# Mutating an antibody Fv against a transposase

The target is a transposase from Pseudomonadota.

Target sequence: MTFLTEEQRIRLLANGAARAHGETVDPLPVVKLYTLDAGAAWLLTELDAEGDKAFGLCDAGTGSPELGQVSLSALEGVRGPRGMRIVADPHFKPRQPLSGYLADAQRDGSIND

Starting Fv, each chain numbered sequentially: VH: QVQLQESGPGLVKPSETLSLTCTVSGFSLSFFQGHWVRQAPGKGLEWLGVILSKDNTDYNTPFTSRLTISVDTSKNQFSLKLSSVTAADTAVYYCARHVSPGFVHWGQGTLVTVSS VL: EIVLTQSPDFQSVTPKEKVTITCRASQSVGRKLHWYQQKPDQSPKLLIKHASRLLSGIPSRFSGSGSGTDFTLTINSLEAEDAATYYCQQTFKAQWTFGQGTKLEIK

The two are predicted to dock like this:
Amino acid sequence: MTFLTEEQRIRLLANGAARAHGETVDPLPVVKLYTLDAGAAWLLTELDAEGDKAFGLCDAGTGSPELGQVSLSALEGVRGPRGMRIVADPHFKPRQPLSGYLADAQRDGSIND
Amino acid sequence: QVQLQESGPGLVKPSETLSLTCTVSGFSLSFFQGHWVRQAPGKGLEWLGVILSKDNTDYNTPFTSRLTISVDTSKNQFSLKLSSVTAADTAVYYCARHVSPGFVHWGQGTLVTVSS
Amino acid sequence: EIVLTQSPDFQSVTPKEKVTITCRASQSVGRKLHWYQQKPDQSPKLLIKHASRLLSGIPSRFSGSGSGTDFTLTINSLEAEDAATYYCQQTFKAQWTFGQGTKLEIK
Repeated sequence: MTFLTEEQRIRLLANGAARAHGETVDPLPVVKLYTLDAGAAWLLTELDAEGDKAFGLCDAGTGSPELGQVSLSALEGVRGPRGMRIVADPHFKPRQPLSGYLADAQRDGSIND
Repeated sequence: QVQLQESGPGLVKPSETLSLTCTVSGFSLSFFQGHWVRQAPGKGLEWLGVILSKDNTDYNTPFTSRLTISVDTSKNQFSLKLSSVTAADTAVYYCARHVSPGFVHWGQGTLVTVSS
Repeated sequence: EIVLTQSPDFQSVTPKEKVTITCRASQSVGRKLHWYQQKPDQSPKLLIKHASRLLSGIPSRFSGSGSGTDFTLTINSLEAEDAATYYCQQTFKAQWTFGQGTKLEIK
């Protein structure tokens, strides 16, 4: 199981490497993950060198979207309360940097993509 | 150009299974949210359920015991089966593709009448 | 379940009037509230996504506003072709739900 295309993985790794080397950027989110039955979503910008810990805007469906880290392998195992799995949104097209999405989400109580 | 087309019998007898197929063109089902929505004559829209991938489904609560939504990516199709139908299941059935946010692509709808 | 309640259920309208339709959610849906138009014997058509974002090709006389629980669809100068049934929909949490609909007819 994989959430990422090769292009997305390369871009996420590049963003993660830039941050690990002390570069501060506010990148566009690369991929959106979500599940319908929990109302949860993740806008991811970075991936660690191991290729499993992703960083981005996380919304667990509880009204408190926040920046954070998630394990992609752990997300593959997640099932929502009605048994739905997390999937990537193939139609996600970022319209602003991650900081803009964070500001919108803090105002709205949910990710506004 | 994405198109969705519902197909299946327009008449179903009470207690039998309503079976519909949505054929998708211009788009691969590997990256697809497939929804079924129905509308009884003169009534509003009712969301039935969604399939995101094989066995990754959710159904509107009243239908959980009777509804199965499935996908065949090799044929670019997803399907609806509603068992034990009654006259109350007479409706226009739509398949729809979610493009975040909202349902941007709809089939034309197919009327299914439940009558003996 | 998030219940969406539209108001009014029905309105008889005159061309060129400003028309306002409301949708109230039983709990906050943020801005994940969308508006559809459905003309007789046609599939629903998405007009506005994310509370206020007008889809390409939709006339600018349509607008939407709101967040949280209270949302409004406005038609600034009604045209005869706008006679239709309008539905709100939330996609904040499954199970996704529609409002009961608002039917607009020309006087």

Every structure and binding outcome here comes from prediction, and nothing has been measured.

1. Heavy Leu52Trp, in CDR-H2, makes the modelled interface deteriorate. The leucine rests against a hydrophobic patch formed by target Leu36, Met84 and Val87, whereas the tryptophan variant cannot be placed reliably on the target. Tryptophan is also hydrophobic, but its broad, rigid ring is probably too large for this space. The starting Fv remains the working design.

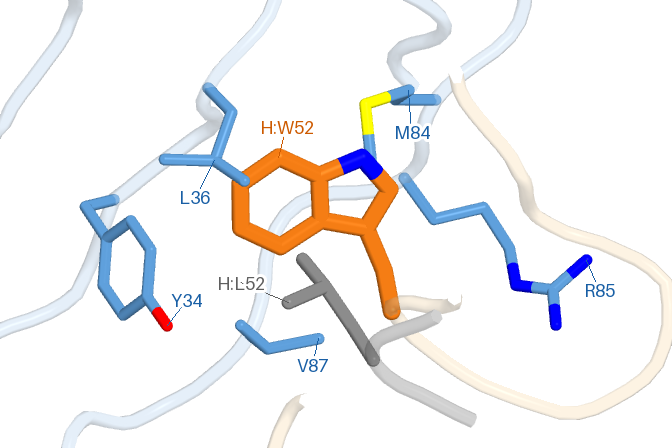
Heavy Leu52Trp overlaid on the earlier pose, with the old side chain gray, the new one orange, and target residues including Leu36, Met84 and Val87 blue. Dashes in these pictures mark polar contacts in a single prediction; the text follows the consensus of the predictions, so the two can differ.

2. With heavy Val50Tyr, also in CDR-H2, the modelled interface deteriorates, and valine stays. Valine offers target Leu36 a compact, nonpolar surface. With tyrosine, no dependable bound arrangement emerges, so the cause can only be inferred: a long ring ending in a hydroxyl may crowd the space around that leucine.

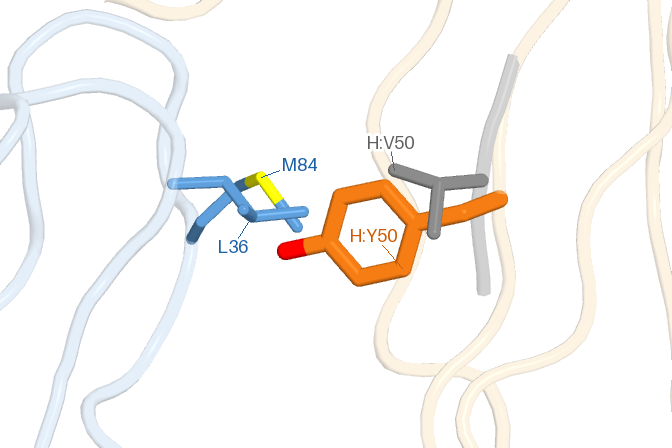
Heavy Val50Tyr superimposed on the earlier pose, beside target Leu36 and Met84.

3. Heavy Gln33Tyr + heavy Asn56Trp + light His50Tyr + light Arg53Asp cause the modelled interface to deteriorate and are discarded. Beforehand, heavy Gln33 hydrogen-bonds to target Tyr34, heavy Asn56 to the backbone of target Arg85, and light His50 to target Asn112. Light Arg53 lies near the like charge of target Arg95. Removing that repulsion looks reasonable, while replacing polar partners with larger rings may be costly. The variant's position is uncertain, however, and no single mutation can be blamed.

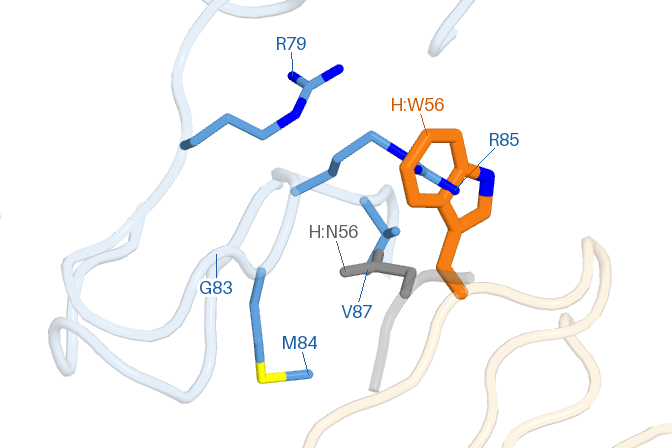
Heavy Asn56Trp laid onto the earlier pose, near target Met84, Arg85 and Val87.

4. The modelled interface deteriorates with light Gly30Glu in CDR-L1, so glycine is retained. Glycine only grazes target Asp108, and the glutamate variant yields no trustworthy complex. A plausible explanation is that the new carboxylate would sit beside the target's own, bringing negative charges together.

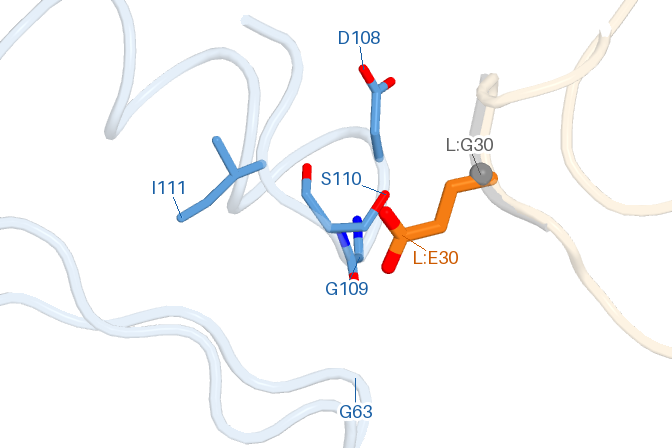
Light Gly30Glu overlaid on the earlier pose, with target Gly63, Asp108, Gly109 and Ser110.

5. Heavy Gln33Asp, in CDR-H1, leaves the modelled interface about the same and is not adopted. Glutamine hydrogen-bonds to target Tyr34 and lies against both it and target Leu36; the shorter aspartate scarcely reaches the tyrosine. Elsewhere, light Arg31 gains a salt bridge to target Asp108 and light Arg53 a hydrogen bond to target Asn112, which may offset the loss.

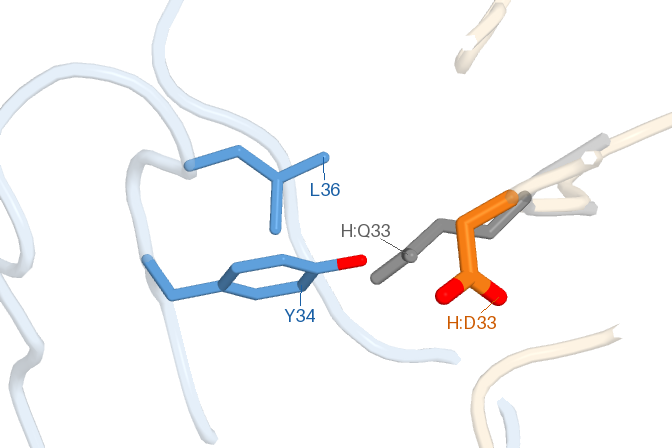
Heavy Gln33Asp next to target Tyr34 and Leu36.

6. When heavy Arg97Leu is made at the base of CDR-H3, the modelled interface deteriorates. Arginine leans against target His91 and hydrogen-bonds to it, while the leucine variant has no well-defined placement. Leucine is shorter and its side chain cannot hydrogen-bond, which could explain the result, as could a change in how the loop is supported. Arginine is kept.

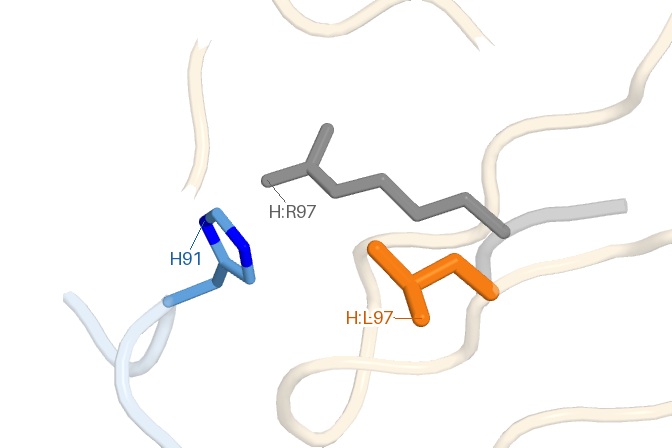
Heavy Arg97Leu superimposed on the earlier pose, by target His91.

7. With light Gly30Phe, the modelled interface improves, and this variant becomes the working design. Where glycine merely brushed target Asp108, the ring lies across target Gly63, Gly109 and Ser110. Glycines leave their backbone accessible, which probably suits a flat, uncharged ring better than the glutamate tried earlier. The light Arg31 and Arg53 bonds seen in variant 5 appear too, but they brought no net gain there, so the ring's packing seems the likelier cause.

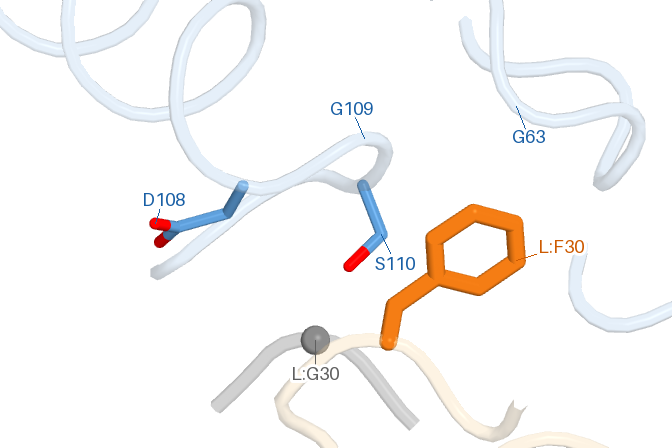
Light Gly30Phe with target Gly63, Asp108, Gly109 and Ser110.

8. Light Gln95Pro, in CDR-L3, improves the modelled interface and is carried forward. Both residues sit against target Arg82. Meanwhile, heavy Gln33 loses its packing with target Tyr34, and heavy Lys54 its backbone hydrogen bond to target Arg85, so the contacts do not explain the gain. Proline, common here in kappa light chains, may restrict the loop to a useful shape.

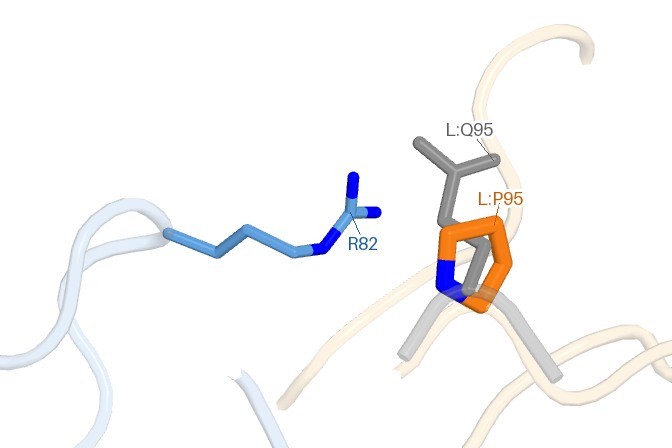
Light Gln95Pro beside target Arg82.

9. Heavy Asn56Arg, in CDR-H2, makes the modelled interface deteriorate sharply and is dropped. Asparagine lies along target Arg85 and hydrogen-bonds to its backbone; with arginine, the prediction settles on no credible complex. Charge repulsion may contribute. The tryptophan in variant 3 was also part of a setback, consistent with a preference for something small and polar here.

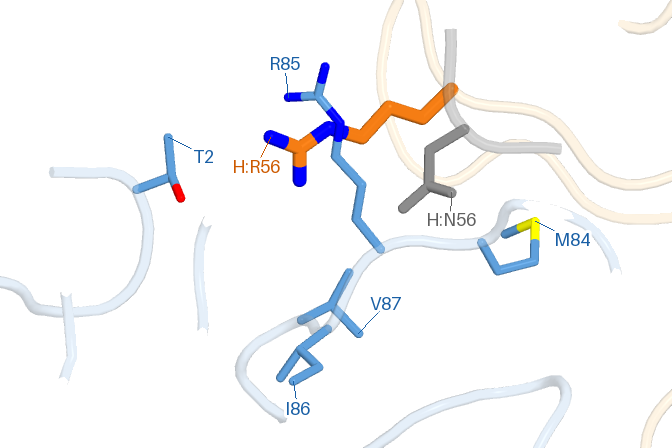
Heavy Asn56Arg near target Met84, Arg85, Ile86 and Val87.

10. Under heavy Ser100Asn + heavy Pro101Arg + light Lys32Asn + light Pro95Asp, the modelled interface deteriorates severely, and none is kept. In CDR-H3, where serine and proline made little contact, heavy Asn100 meets target Asp113 and heavy Arg101 skims target Gly39, Asp59, Ser110 and Ile111. Light position 32 trades a hydrogen bond to the backbone of target Ile111 for one to target Ser110, and light Asp95 forms a salt bridge with target Arg82. However, heavy Val99, light Phe92 and light Lys93 lose their packing against target His91, Gly39 and Ala38, respectively. Removing both prolines may unsettle the loops more than the new bonds can repay, although the mutations cannot be judged separately.

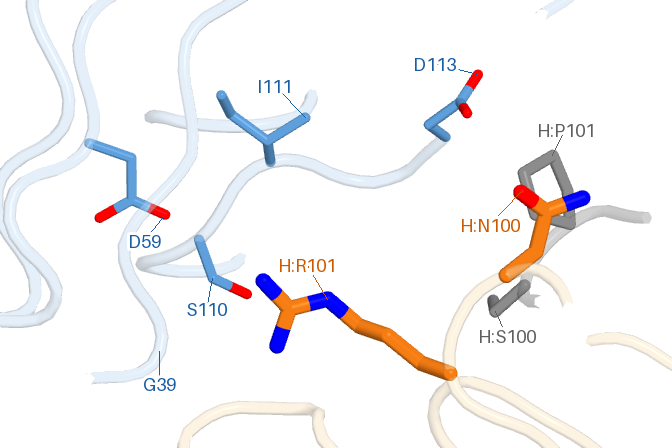
Heavy Ser100Asn + heavy Pro101Arg with target Gly39, Asp59, Ser110, Ile111 and Asp113.

11. After heavy Phe27Gln in CDR-H1, the modelled interface is essentially unchanged, so phenylalanine stays. Glutamine preserves the contact with target His91 and adds a hydrogen bond to it. Such a bond replaces bonds to water, and may only make up for the lost aromatic surface.

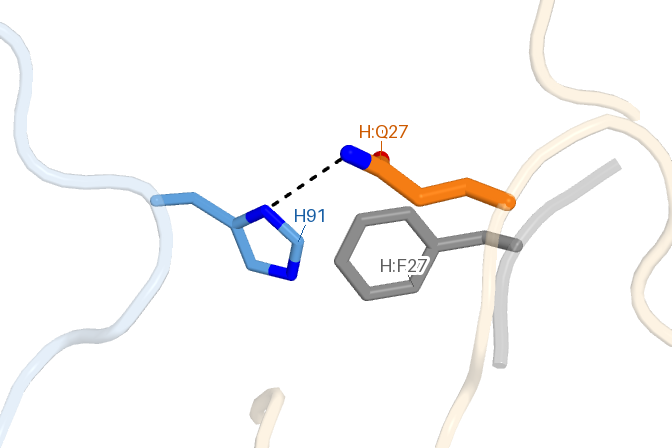
Heavy Phe27Gln beside target His91.

12. Light Ala94Thr, in CDR-L3, improves the modelled interface greatly and joins the working design. Like alanine, threonine touches target Leu36 and shares a backbone-to-backbone hydrogen bond with it, though it gives up contact with target Asp37. The gains lie in the other chain: heavy Gln33 settles against target Tyr34 and Leu36, and heavy Lys54 recovers its backbone bond to target Arg85. The small, branched side chain may seat the whole Fv better around the target leucine.

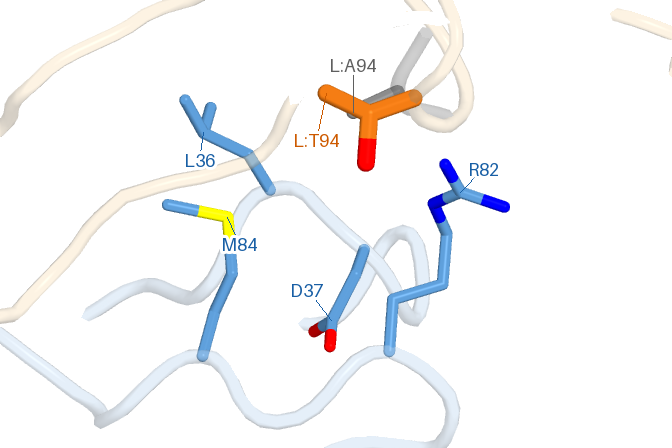
Light Ala94Thr with target Leu36, Asp37, Arg82 and Met84.

13. With heavy Phe32Asp + light Arg31Lys + light Arg53Glu + light Lys93Arg, the modelled interface improves, and all are carried forward. Heavy Asp32 touches and hydrogen-bonds to target His91, where phenylalanine had no consistent partner. Light Lys31 maintains contact with target Asp108, and light Glu53 removes the like-charge pairing with target Arg95 without forming a lasting contact. Light Arg93 keeps lysine's contact with target Ala38, extends to target Asp37, and hydrogen-bonds to the backbones of target Ala38 and Gly61, a role that suits its guanidinium group. Light Lys32 also gains a hydrogen bond to target Asn112, while heavy Phe27 and Gln33 lose packing with target His91 and Tyr34, respectively. The credit belongs to the set as a whole.

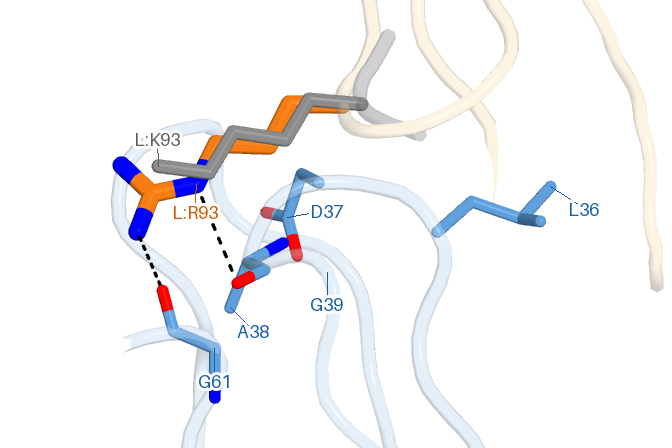
Light Lys93Arg among target Leu36, Asp37, Ala38, Gly39 and Gly61.

14. Light Leu55Glu, in CDR-L2, makes no appreciable difference to the modelled interface and is left out. Neither residue engages the target steadily, which probably explains why a new charge is tolerated. Light His50 picks up contact with target Asp113, without evident benefit.

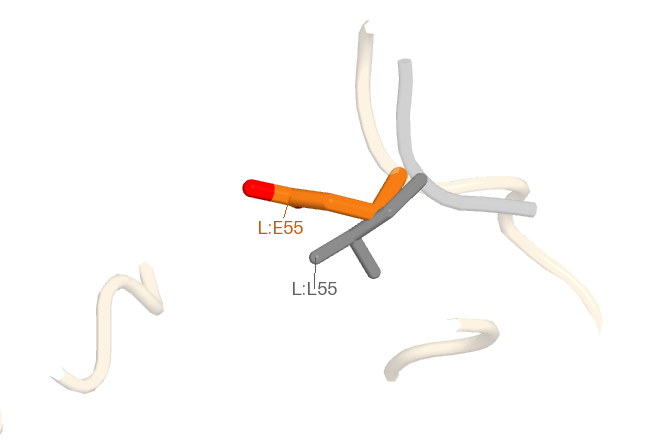
Light Leu55Glu, with no target residue close enough to draw.

15. The modelled interface holds steady with heavy Val104Leu in CDR-H3, and valine is retained. Both side chains lie away from the target, so the added hydrophobic bulk presumably has nothing there to cover. Light Lys32 loses its hydrogen bond to target Asn112 at no clear cost.

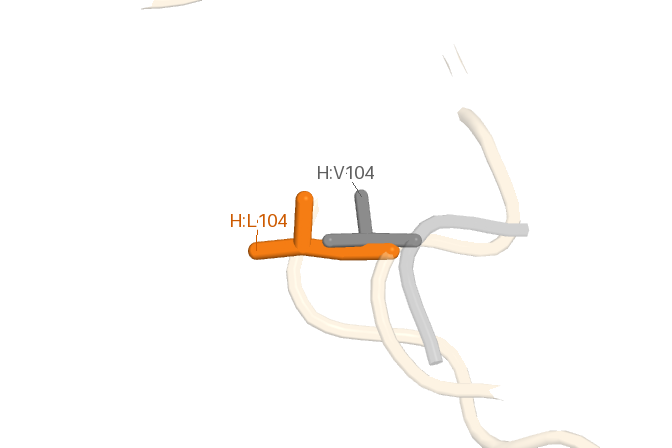
Heavy Val104Leu, with no target residue near enough to be shown.

16. Heavy Val99Ile, also in CDR-H3, leaves the modelled interface much as it was and is not taken up. Either branched side chain rests against target His91. Valine apparently supplies the useful surface already, and the extra carbon finds no new partner.

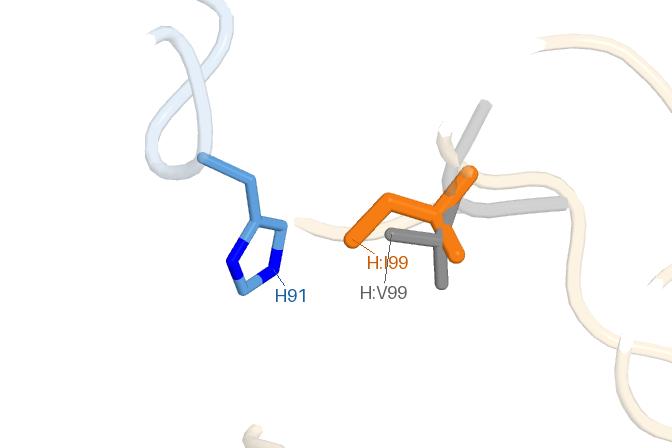
Heavy Val99Ile next to target His91.

17. With light Phe92Arg in CDR-L3, the modelled interface neither improves nor deteriorates noticeably, so phenylalanine remains. Its ring covers target Gly39 and Gly61, whereas arginine hydrogen-bonds to the latter's backbone. Heavy Gln33 regains packing with target Tyr34, but heavy Val99, light Lys32 and light Arg93 lose interactions with target His91, Asn112 and Asp37, respectively. These exchanges seem to balance.

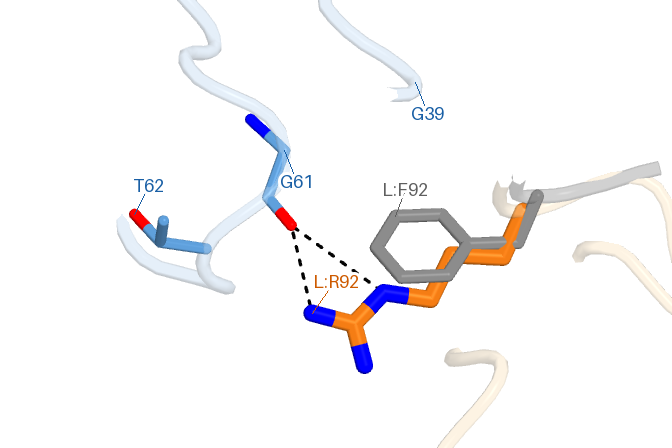
Light Phe92Arg with target Gly39, Gly61 and Thr62.

18. Heavy Phe31Ala + heavy Asp32Asn + light Phe30Ile + light Phe92Tyr make the modelled interface deteriorate and are set aside. Heavy Ala31 still touches target Pro90, and heavy Asn32 preserves the interactions with target His91. Light Ile30 reaches target Gly109 and Ser110 but not Gly63, while light Tyr92 exchanges ring packing for a hydrogen bond to the backbone of target Gly61. Light Lys31 gains a salt bridge to target Asp108 but approaches the like charge of target Arg107, and light Arg93 loses contact with target Asp37. Reduced aromatic packing is a possible cause, though no mutation is isolated.

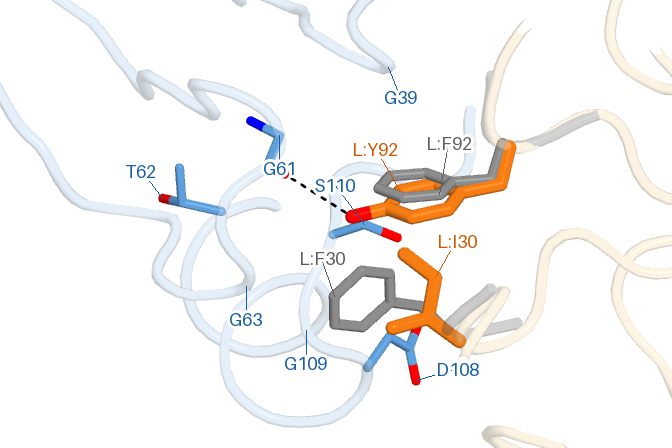
Light Phe30Ile + light Phe92Tyr near target Gly39, Gly61, Gly63, Gly109 and Ser110.

The best design overall is variant 13: VH: QVQLQESGPGLVKPSETLSLTCTVSGFSLSFDQGHWVRQAPGKGLEWLGVILSKDNTDYNTPFTSRLTISVDTSKNQFSLKLSSVTAADTAVYYCARHVSPGFVHWGQGTLVTVSS VL: EIVLTQSPDFQSVTPKEKVTITCRASQSVFKKLHWYQQKPDQSPKLLIKHASELLSGIPSRFSGSGSGTDFTLTINSLEAEDAATYYCQQTFRTPWTFGQGTKLEIK

It carries heavy Phe32Asp + light Gly30Phe + light Arg31Lys + light Arg53Glu + light Lys93Arg + light Ala94Thr + light Gln95Pro. Its modelled interface is greatly improved over the start and is predicted with confidence.

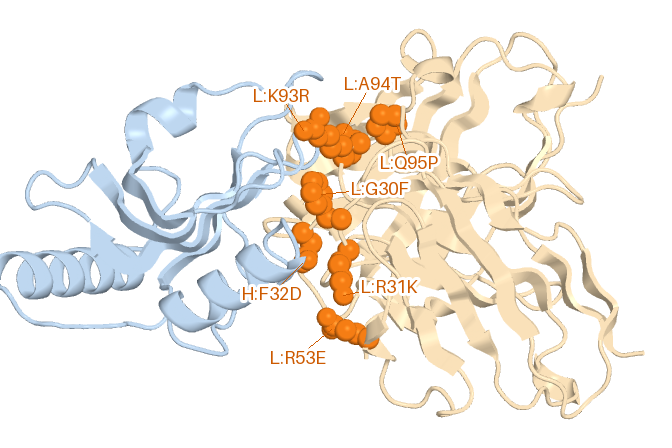
The whole final complex, with the target pale blue, the binder pale orange, and side chains that differ from the start as orange spheres.

Against this target, the predictions favor a close fit around target Leu36, supplied by heavy Gln33, Val50 and Leu52 and light Thr94 and Trp96. They prefer modest aliphatic side chains at heavy 50 and 52, threonine at light 94 with proline beside it, and an aromatic ring at light 30 over target Gly63, Gly109 and Ser110.

Around that core, the favored design places a small amide at heavy 56 against the backbone of target Arg85, and retains an acid at heavy 58, never varied, opposite target Arg82. A hydrogen-bonding residue at heavy 32 for target His91, arginine at light 93 for the backbones of target Ala38 and Gly61, and removal of the positive charge at light 53 are supported only as part of a group.

The predictions argue against large rings at heavy 50 and 52, arginine at heavy 56, glutamate at light 30 and leucine in place of heavy Arg97. They offer little reward for the substitutions tried away from the target, or for a new hydrogen bond or salt bridge that comes at the expense of existing packing.